# Pairing a minibinder with the strands of an FxLYD domain

How do you hold on to a protein surface made mostly of β-strands? Backbone groups need hydrogen-bond partners at the right distance, exposed aromatic rings offer places to pack, and acidic side chains nearby are costly to take out of water. That is the problem posed by our target, the FxLYD domain-containing protein from Lentilactobacillus parafarraginis.

Here is the target sequence: MKTIRFKQTKNDYGYKTYSANVKNTTDFSFKSFSVNVKLLNANKTVIDTQPIFINDWDKGQTNRFEFTTNKRFSNYNIVKDLVD

And here is our starting minibinder, 94 residues long: ESATRKILHIQAMYYYDKDKDTYEIRANVPIIIKLKGGEILAFQLRFRVSSKKPLSRKERLRLLKEAIKKAREYDPELRALDVDEIAERIVEAL

A model of the two together, with the target as the first chain:
Amino acid sequence: MKTIRFKQTKNDYGYKTYSANVKNTTDFSFKSFSVNVKLLNANKTVIDTQPIFINDWDKGQTNRFEFTTNKRFSNYNIVKDLVD
Amino acid sequence: ESATRKILHIQAMYYYDKDKDTYEIRANVPIIIKLKGGEILAFQLRFRVSSKKPLSRKERLRLLKEAIKKAREYDPELRALDVDEIAERIVEAL
Repeated sequence: MKTIRFKQTKNDYGYKTYSANVKNTTDFSFKSFSVNVKLLNANKTVIDTQPIFINDWDKGQTNRFEFTTNKRFSNYNIVKDLVD
Repeated sequence: ESATRKILHIQAMYYYDKDKDTYEIRANVPIIIKLKGGEILAFQLRFRVSSKKPLSRKERLRLLKEAIKKAREYDPELRALDVDEIAERIVEAL
């Protein structure tokens, strides 16, 4: 999987939604797939953790990865959580 | 007319956990409450429900309602939440 680059797509009273379209470039189809997005401040401290849950992510399929936060962050790390 | 609640995009999944030999529901429910005075409260509710057996739609709904009721007991800001509405929206997202 490639690095996921999120864009802000919504702002609901400071609660911002970040989205990316991610293609399953692996050799596998996933019934359930989840990651945690760890949001980092400028000091590289984790200030928030946001899950992304994807159901039925077939090989070659593009799904929208999306999370919402009201925290201000400088960077993020994506950590695999569940693969089925 | 005093407070407005907006439930944002719910993320939910239902899966079998081989390590625990359980069927799991995980849900993330982001909520915004706009108070009459203009103040905005924002928080995320996170639920995990486990069962030794596969869950029907009715069983998923019942267990989620129980979990949401518990969350309301521990946080006064959540007392205004509609348990039935949230539980049904989670089940629809599964």

Every structure and binding outcome here comes from prediction, and none from measurement.

The binder meets the target with three strands. The first runs past target D12, F53 and L82, while the second and third reach target Y13, Y15 and P51. A script picks the substitutions, and each design is made from the running best and compared with it.

## 1. L55→M

We begin with L55→M, which leaves predicted affinity about the same. This binder loop position has no lasting contact with the target as either leucine or methionine. Elsewhere, binder P30 leaves target Y15 and binder Q44 loses its hydrogen bond to target Q50, at no evident cost. We keep the starting design.

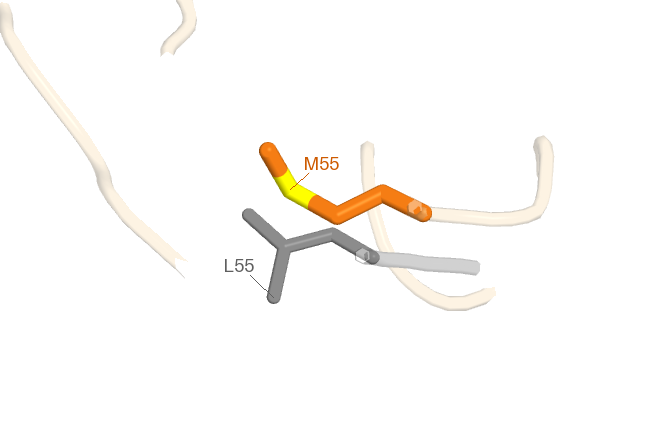
L55→M, with the old side chain gray and the new one orange; target residues, blue in other close-ups, are too distant to appear. Only one of the repeated predictions is pictured each time, with dashes for its possible hydrogen bonds; the discussion ignores those that don't recur across predictions.

## 2. Q11→S

Q11→S, in the first strand, is predicted to strengthen binding. Glutamine hydrogen-bonds to the target backbone at P51, F53 and E66. Serine keeps only the bond to F53, and still rests against that residue.

Around it, binder K6 and H9 gain packing on target D12 and E66 respectively, and binder L8 gains a backbone hydrogen bond to target K10, while some packing on target Y15 and S32 goes. Perhaps a shorter side chain lets the strand settle more comfortably. This becomes the running best.

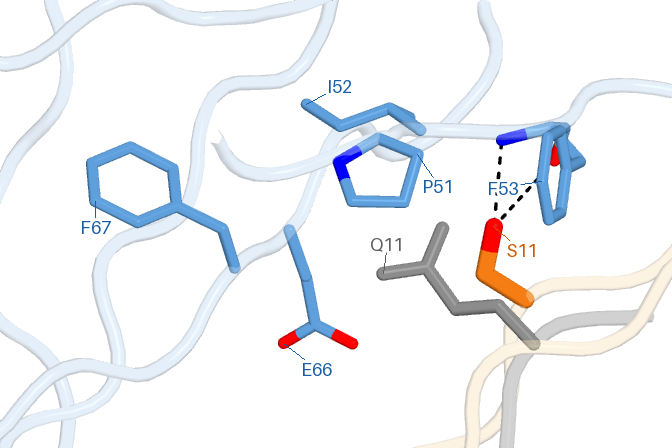
Q11→S beside target P51, I52, F53, E66 and F67.

## 3. R89→H

With R89→H, predicted binding hardly moves. Neither side chain engages the target from this spot in the second helix. Binder L94 picks up a backbone hydrogen bond to target N55 without apparent benefit, so arginine stays.

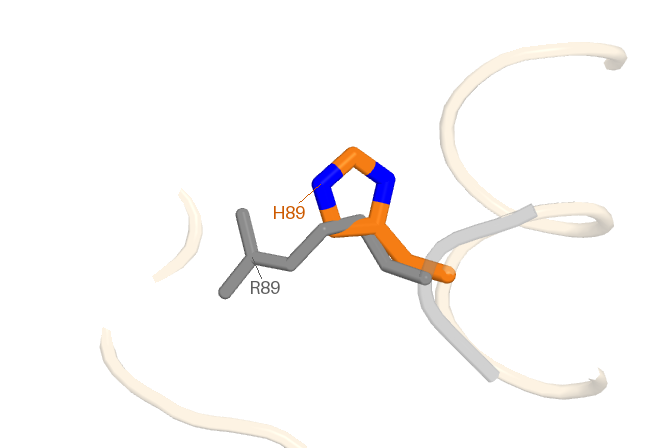
R89→H, with no target residue near enough to show.

## 4. L8→H/Y15→L/K34→E

Predicted affinity is far lower for L8→H/Y15→L/K34→E. In the running best, binder L8 lies against target D12 and T68, binder Y15 leans on target L82, and binder K34, in the second strand, only grazes target Y13.

The variant cannot be placed reliably, so we have no new contacts to read. Disturbed packing at both ends of the first strand is plausible, but we cannot single out a substitution. We discard the set.

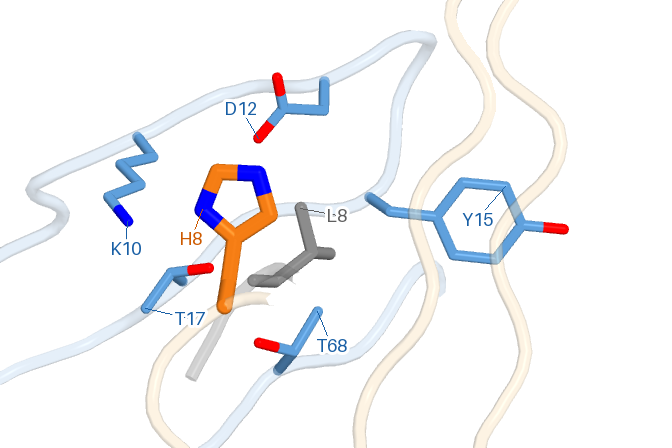
L8→H, with the variant laid onto the earlier design's pose, near target K10, D12, Y15, T17 and T68.

## 5. S11→L

S11→L is predicted to weaken binding severely. Serine hydrogen-bonds to the backbone of target F53, whereas the leucine variant has no trustworthy docked structure. Leucine's side chain is branched and cannot form hydrogen bonds, so it may crowd polar backbone groups that both serine and glutamine can satisfy. Serine stays.

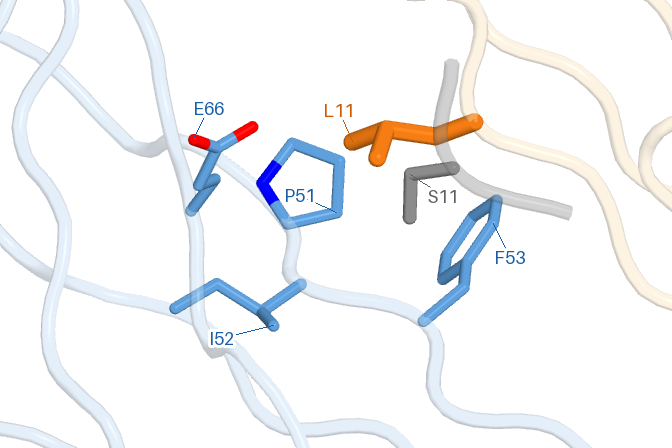
S11→L with target P51, I52, F53 and E66.

## 6. P30→I

P30→I, in the second strand, is predicted to strengthen binding greatly. Proline touches target T68, and isoleucine reaches both T68 and Y15. Binder L8 also regains target Y15, and binder H9 shifts from target E66 to T68, although the backbone bond to target K10 and binder K6's packing on target D12 are lost.

Why might this help? Proline lacks a backbone NH and fits poorly within a strand. Isoleucine favors strands and offers a nonpolar surface to the tyrosine ring, so shape and packing may both improve. We carry I30 forward with S11.

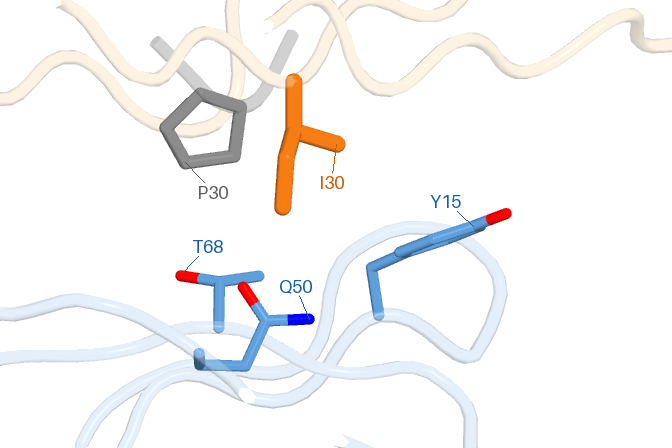
P30→I among target Y15, Q50 and T68.

## 7. M13→V/R26→Q/Q44→E

For M13→V/R26→Q/Q44→E, one substitution in each strand, predicted affinity is lower. Valine keeps target F53 and L82 while trading S34 for S32. Glutamine at binder position 26 stays on target F53 but gives up the salt bridge to target D81. Glutamate at 44 still bonds to target Q50, yet brings negative charge close to target D48.

The charge changes look unfavorable on this acidic surface, though their effects cannot be separated from valine's. The running best stands.

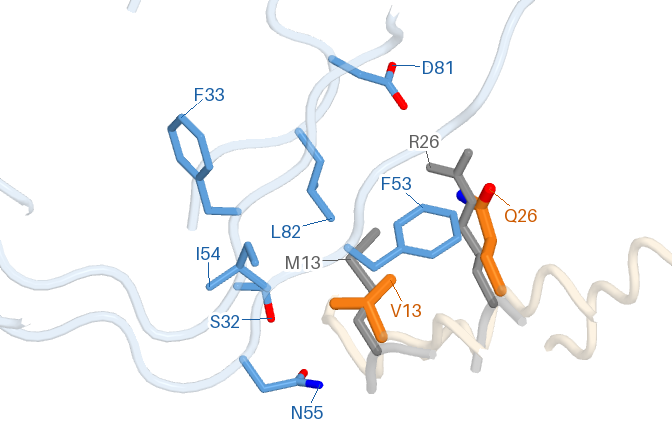
M13→V and R26→Q, with target residues including S32, F53, D81 and L82.

## 8. S11→E

S11→E gives a much lower predicted affinity. Serine sits against target F53, and with glutamate no dependable complex emerges. Glutamate is about the size of the original glutamine, so bulk alone is an unlikely explanation. More probably, a carboxylate that cannot donate hydrogen bonds is ill suited to facing backbone carbonyls. We retain serine.

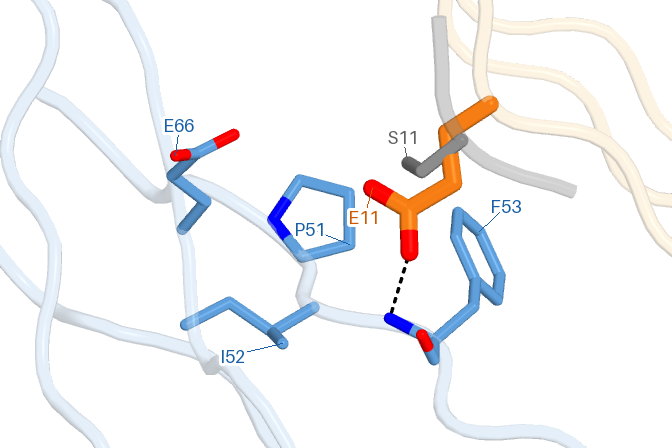
S11→E next to target P51, I52, F53 and E66.

## 9. A27→Y

A27→Y makes little difference to predicted binding. Alanine only brushes target F53 from the second strand, and the much larger tyrosine does no more. Side chains alternate sides along a strand, so this one probably points away from the contact face. We leave it as alanine.

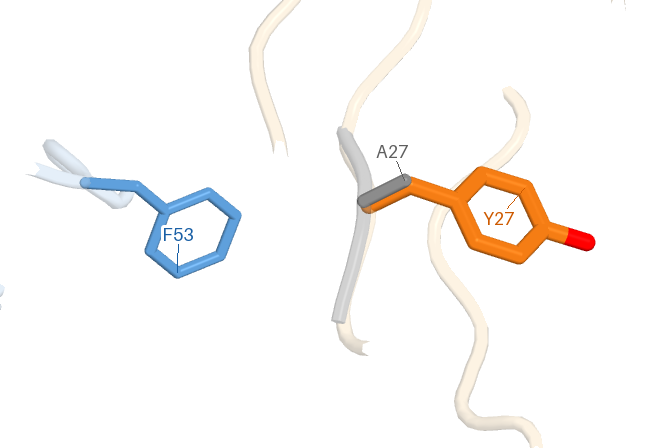
A27→Y and target F53.

## 10. S2→K/Q44→R/A93→K

Together, S2→K/Q44→R/A93→K are predicted to weaken binding. Binder position 2, in a loop, remains unengaged, and position 93, in the second helix, keeps its backbone bond to target N55. Arginine at 44 exchanges the hydrogen bond to target Q50 for a salt bridge with target D48, and binder M13 gains target S32.

Losing the Q50 bond may matter, but the contacts do not settle the cause. A new salt bridge evidently guarantees nothing, and we drop this design.

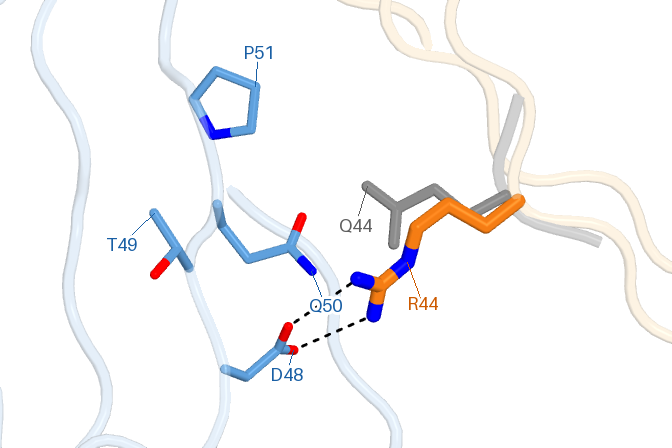
Q44→R near target D48, T49, Q50 and P51.

## 11. N28→D

Predicted affinity is lower after N28→D. Both side chains lie against target P51 from the second strand, so the contacts alone do not explain the loss. Since the shapes are nearly identical, we might infer a cost for partly burying negative charge. Asparagine remains.

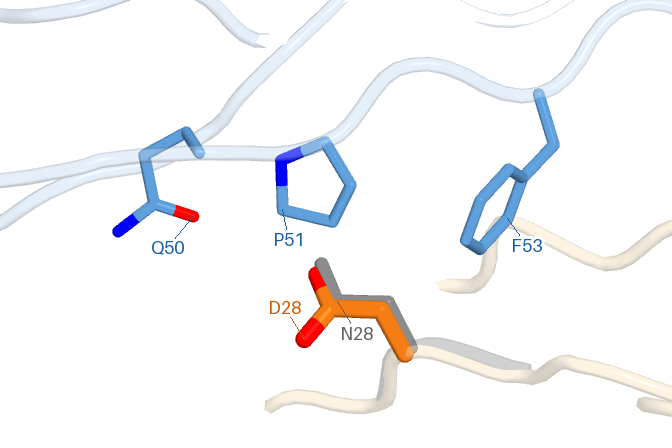
N28→D alongside target Q50, P51 and F53.

## 12. Y14→Q/R26→V/Q44→Y

Y14→Q/R26→V/Q44→Y is predicted to weaken binding. The backbone bond from binder position 14, in the first strand, moves from target S32 to N55. Valine at 26 keeps target F53 but cannot pair with target D81. Tyrosine at 44 leaves target Q50, bonds to target N70 and rests on target Y15.

Meanwhile, binder R46 gains target P51, and binder I30 loses target Y15. The new ring may displace useful packing, though any of these substitutions could contribute. None is kept.

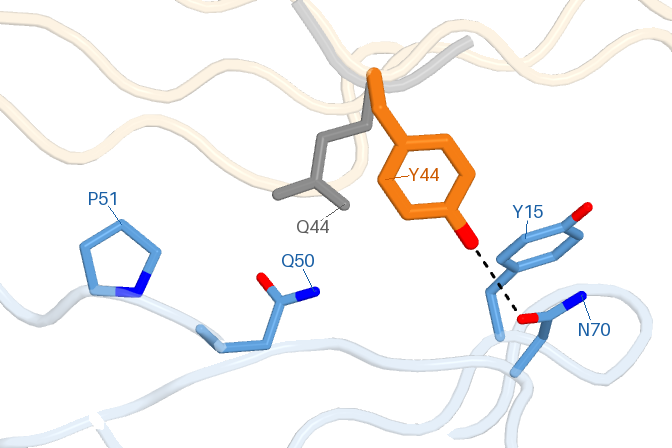
Q44→Y with target Y15, Q50, P51 and N70.

## 13. A93→S

After A93→S, predicted affinity is essentially unchanged. This helix residue bonds to target N55 through its backbone, as alanine, serine or the earlier lysine, which suggests that the side chain matters little to that contact. We continue with alanine.

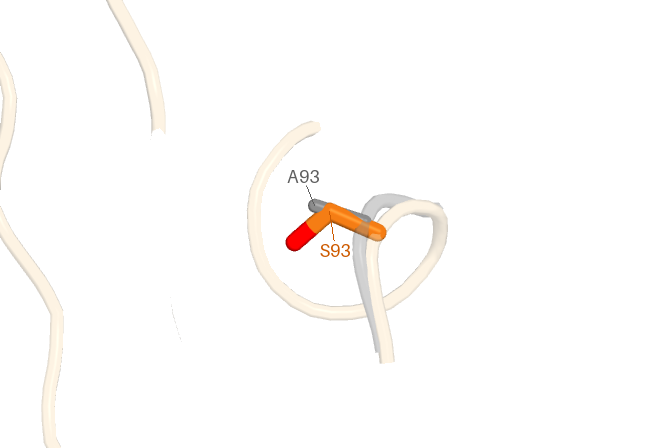
A93→S, with no target residue close enough to be drawn.

## 14. Y15→R/I32→L/A42→G

Predicted affinity is higher with Y15→R/I32→L/A42→G. Arginine at binder position 15 preserves the packing on target L82 and adds a salt bridge to target D84, using both its hydrocarbon stem and its charged tip. In the second strand, leucine at 32 keeps target Y13 and also reaches target Y15, which position 42 in the third strand largely releases on becoming glycine.

Binder Y14 switches its backbone bond from target S32 to N55, and binder R26 trades its bridge to target D81 for packing on target L82. The new charge pair and the repacking could each help, but neither is isolated. All three substitutions join the running best.

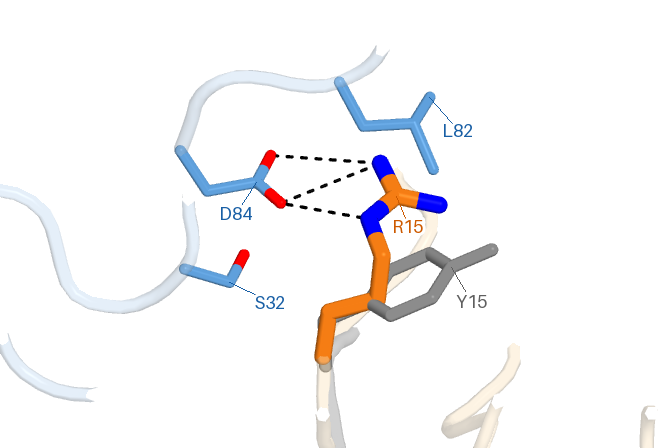
Binder Y15→R beside target S32, L82 and D84.

## 15. R26→K

R26→K leaves predicted binding about level. Lysine stays against target F53, loses target L82 and restores the salt bridge to target D81. Packing and charge pairing may roughly offset each other here, and arginine is retained.

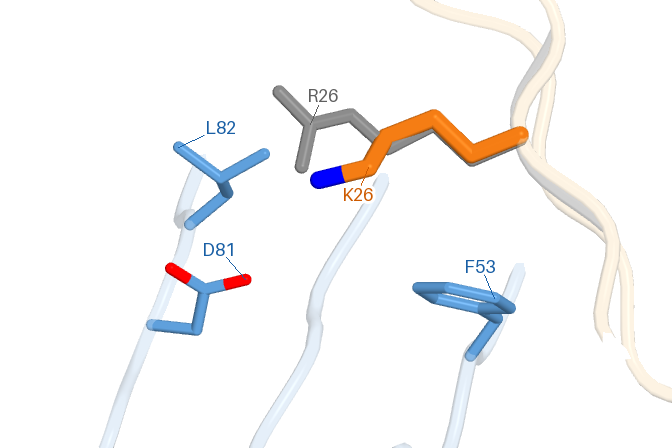
R26→K among target F53, D81 and L82.

## 16. L8→F/Y16→L/L32→F

L8→F/Y16→L/L32→F is predicted to weaken binding sharply. Binder position 8 loses its hold on target D12 and Y15, while phenylalanine at 32 keeps target Y13 and Y15 and adds D12. Binder position 16 only skims target D84 either way.

The first strand's contacts rearrange. Binder I7 and H9 now meet target D12, binder K6 loses its salt bridge there, and binder M13 leaves target L82. Binder R26 regains target D81, but that does not rescue the design. The added rings may crowd the strand out of place, though we cannot assign individual blame. We set this design aside.

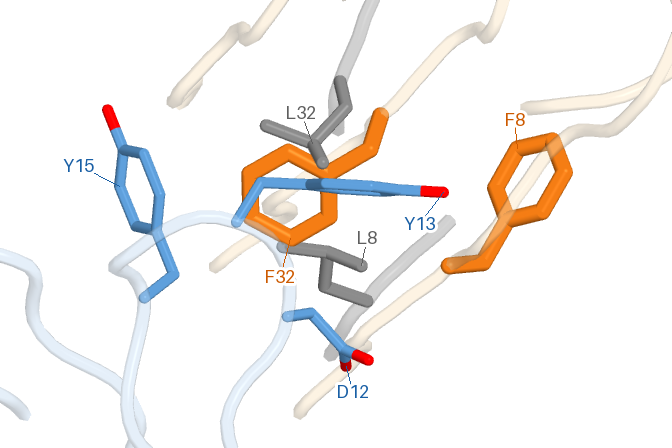
L32→F and L8→F around target D12, Y13 and Y15.

## 17. R46→Q

With R46→Q, predicted affinity is much as before. Arginine in the third strand hydrogen-bonds to the backbone of target T49, whereas glutamine makes only glancing contact with target P51. That bond appears dispensable, and the running best is unchanged.

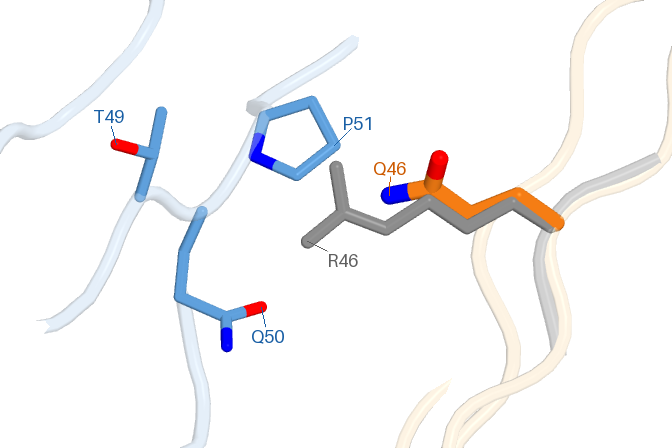
R46→Q near target T49, Q50 and P51.

## What this target asks of a binder

The overall best is design 14, which carries Q11→S/Y15→R/P30→I/I32→L/A42→G. Its interface is confidently modelled, and its predicted affinity is far higher than that of the starting design.

Its sequence is: ESATRKILHISAMYRYDKDKDTYEIRANVIILIKLKGGEILGFQLRFRVSSKKPLSRKERLRLLKEAIKKAREYDPELRALDVDEIAERIVEAL

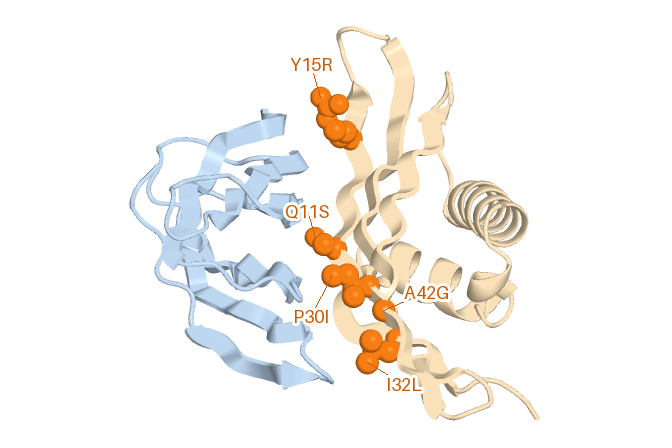
The final complex, with the target pale blue, the binder pale orange and side chains that differ from the start as orange spheres.

So what do the predictions favor? The clearest lessons come from single substitutions. At binder position 11, they favor a small hydrogen-bonding side chain facing the backbone of target F53. At binder position 30, they favor a hydrophobic, strand-forming residue against target Y15 and T68. At binder position 28, beside target P51, they prefer neutral asparagine to aspartate.

The grouped substitutions give more tentative guidance. The favored design covers the target's Y13 and Y15 patch with leucines at binder positions 8 and 32, lays binder M13 across target F53 and L82, and keeps binder Q44 bonded to target Q50. Long, positively charged side chains at binder positions 15 and 26 appear to suit the region around target D81, L82 and D84.

The predictions argue against leucine or glutamate at binder position 11, proline at 30 and aspartate at 28, and, less certainly, against paired phenylalanines at 8 and 32. Overall, they favor strands that sit close to the target, with aliphatic packing on its exposed rings and no added negative charge at the interface.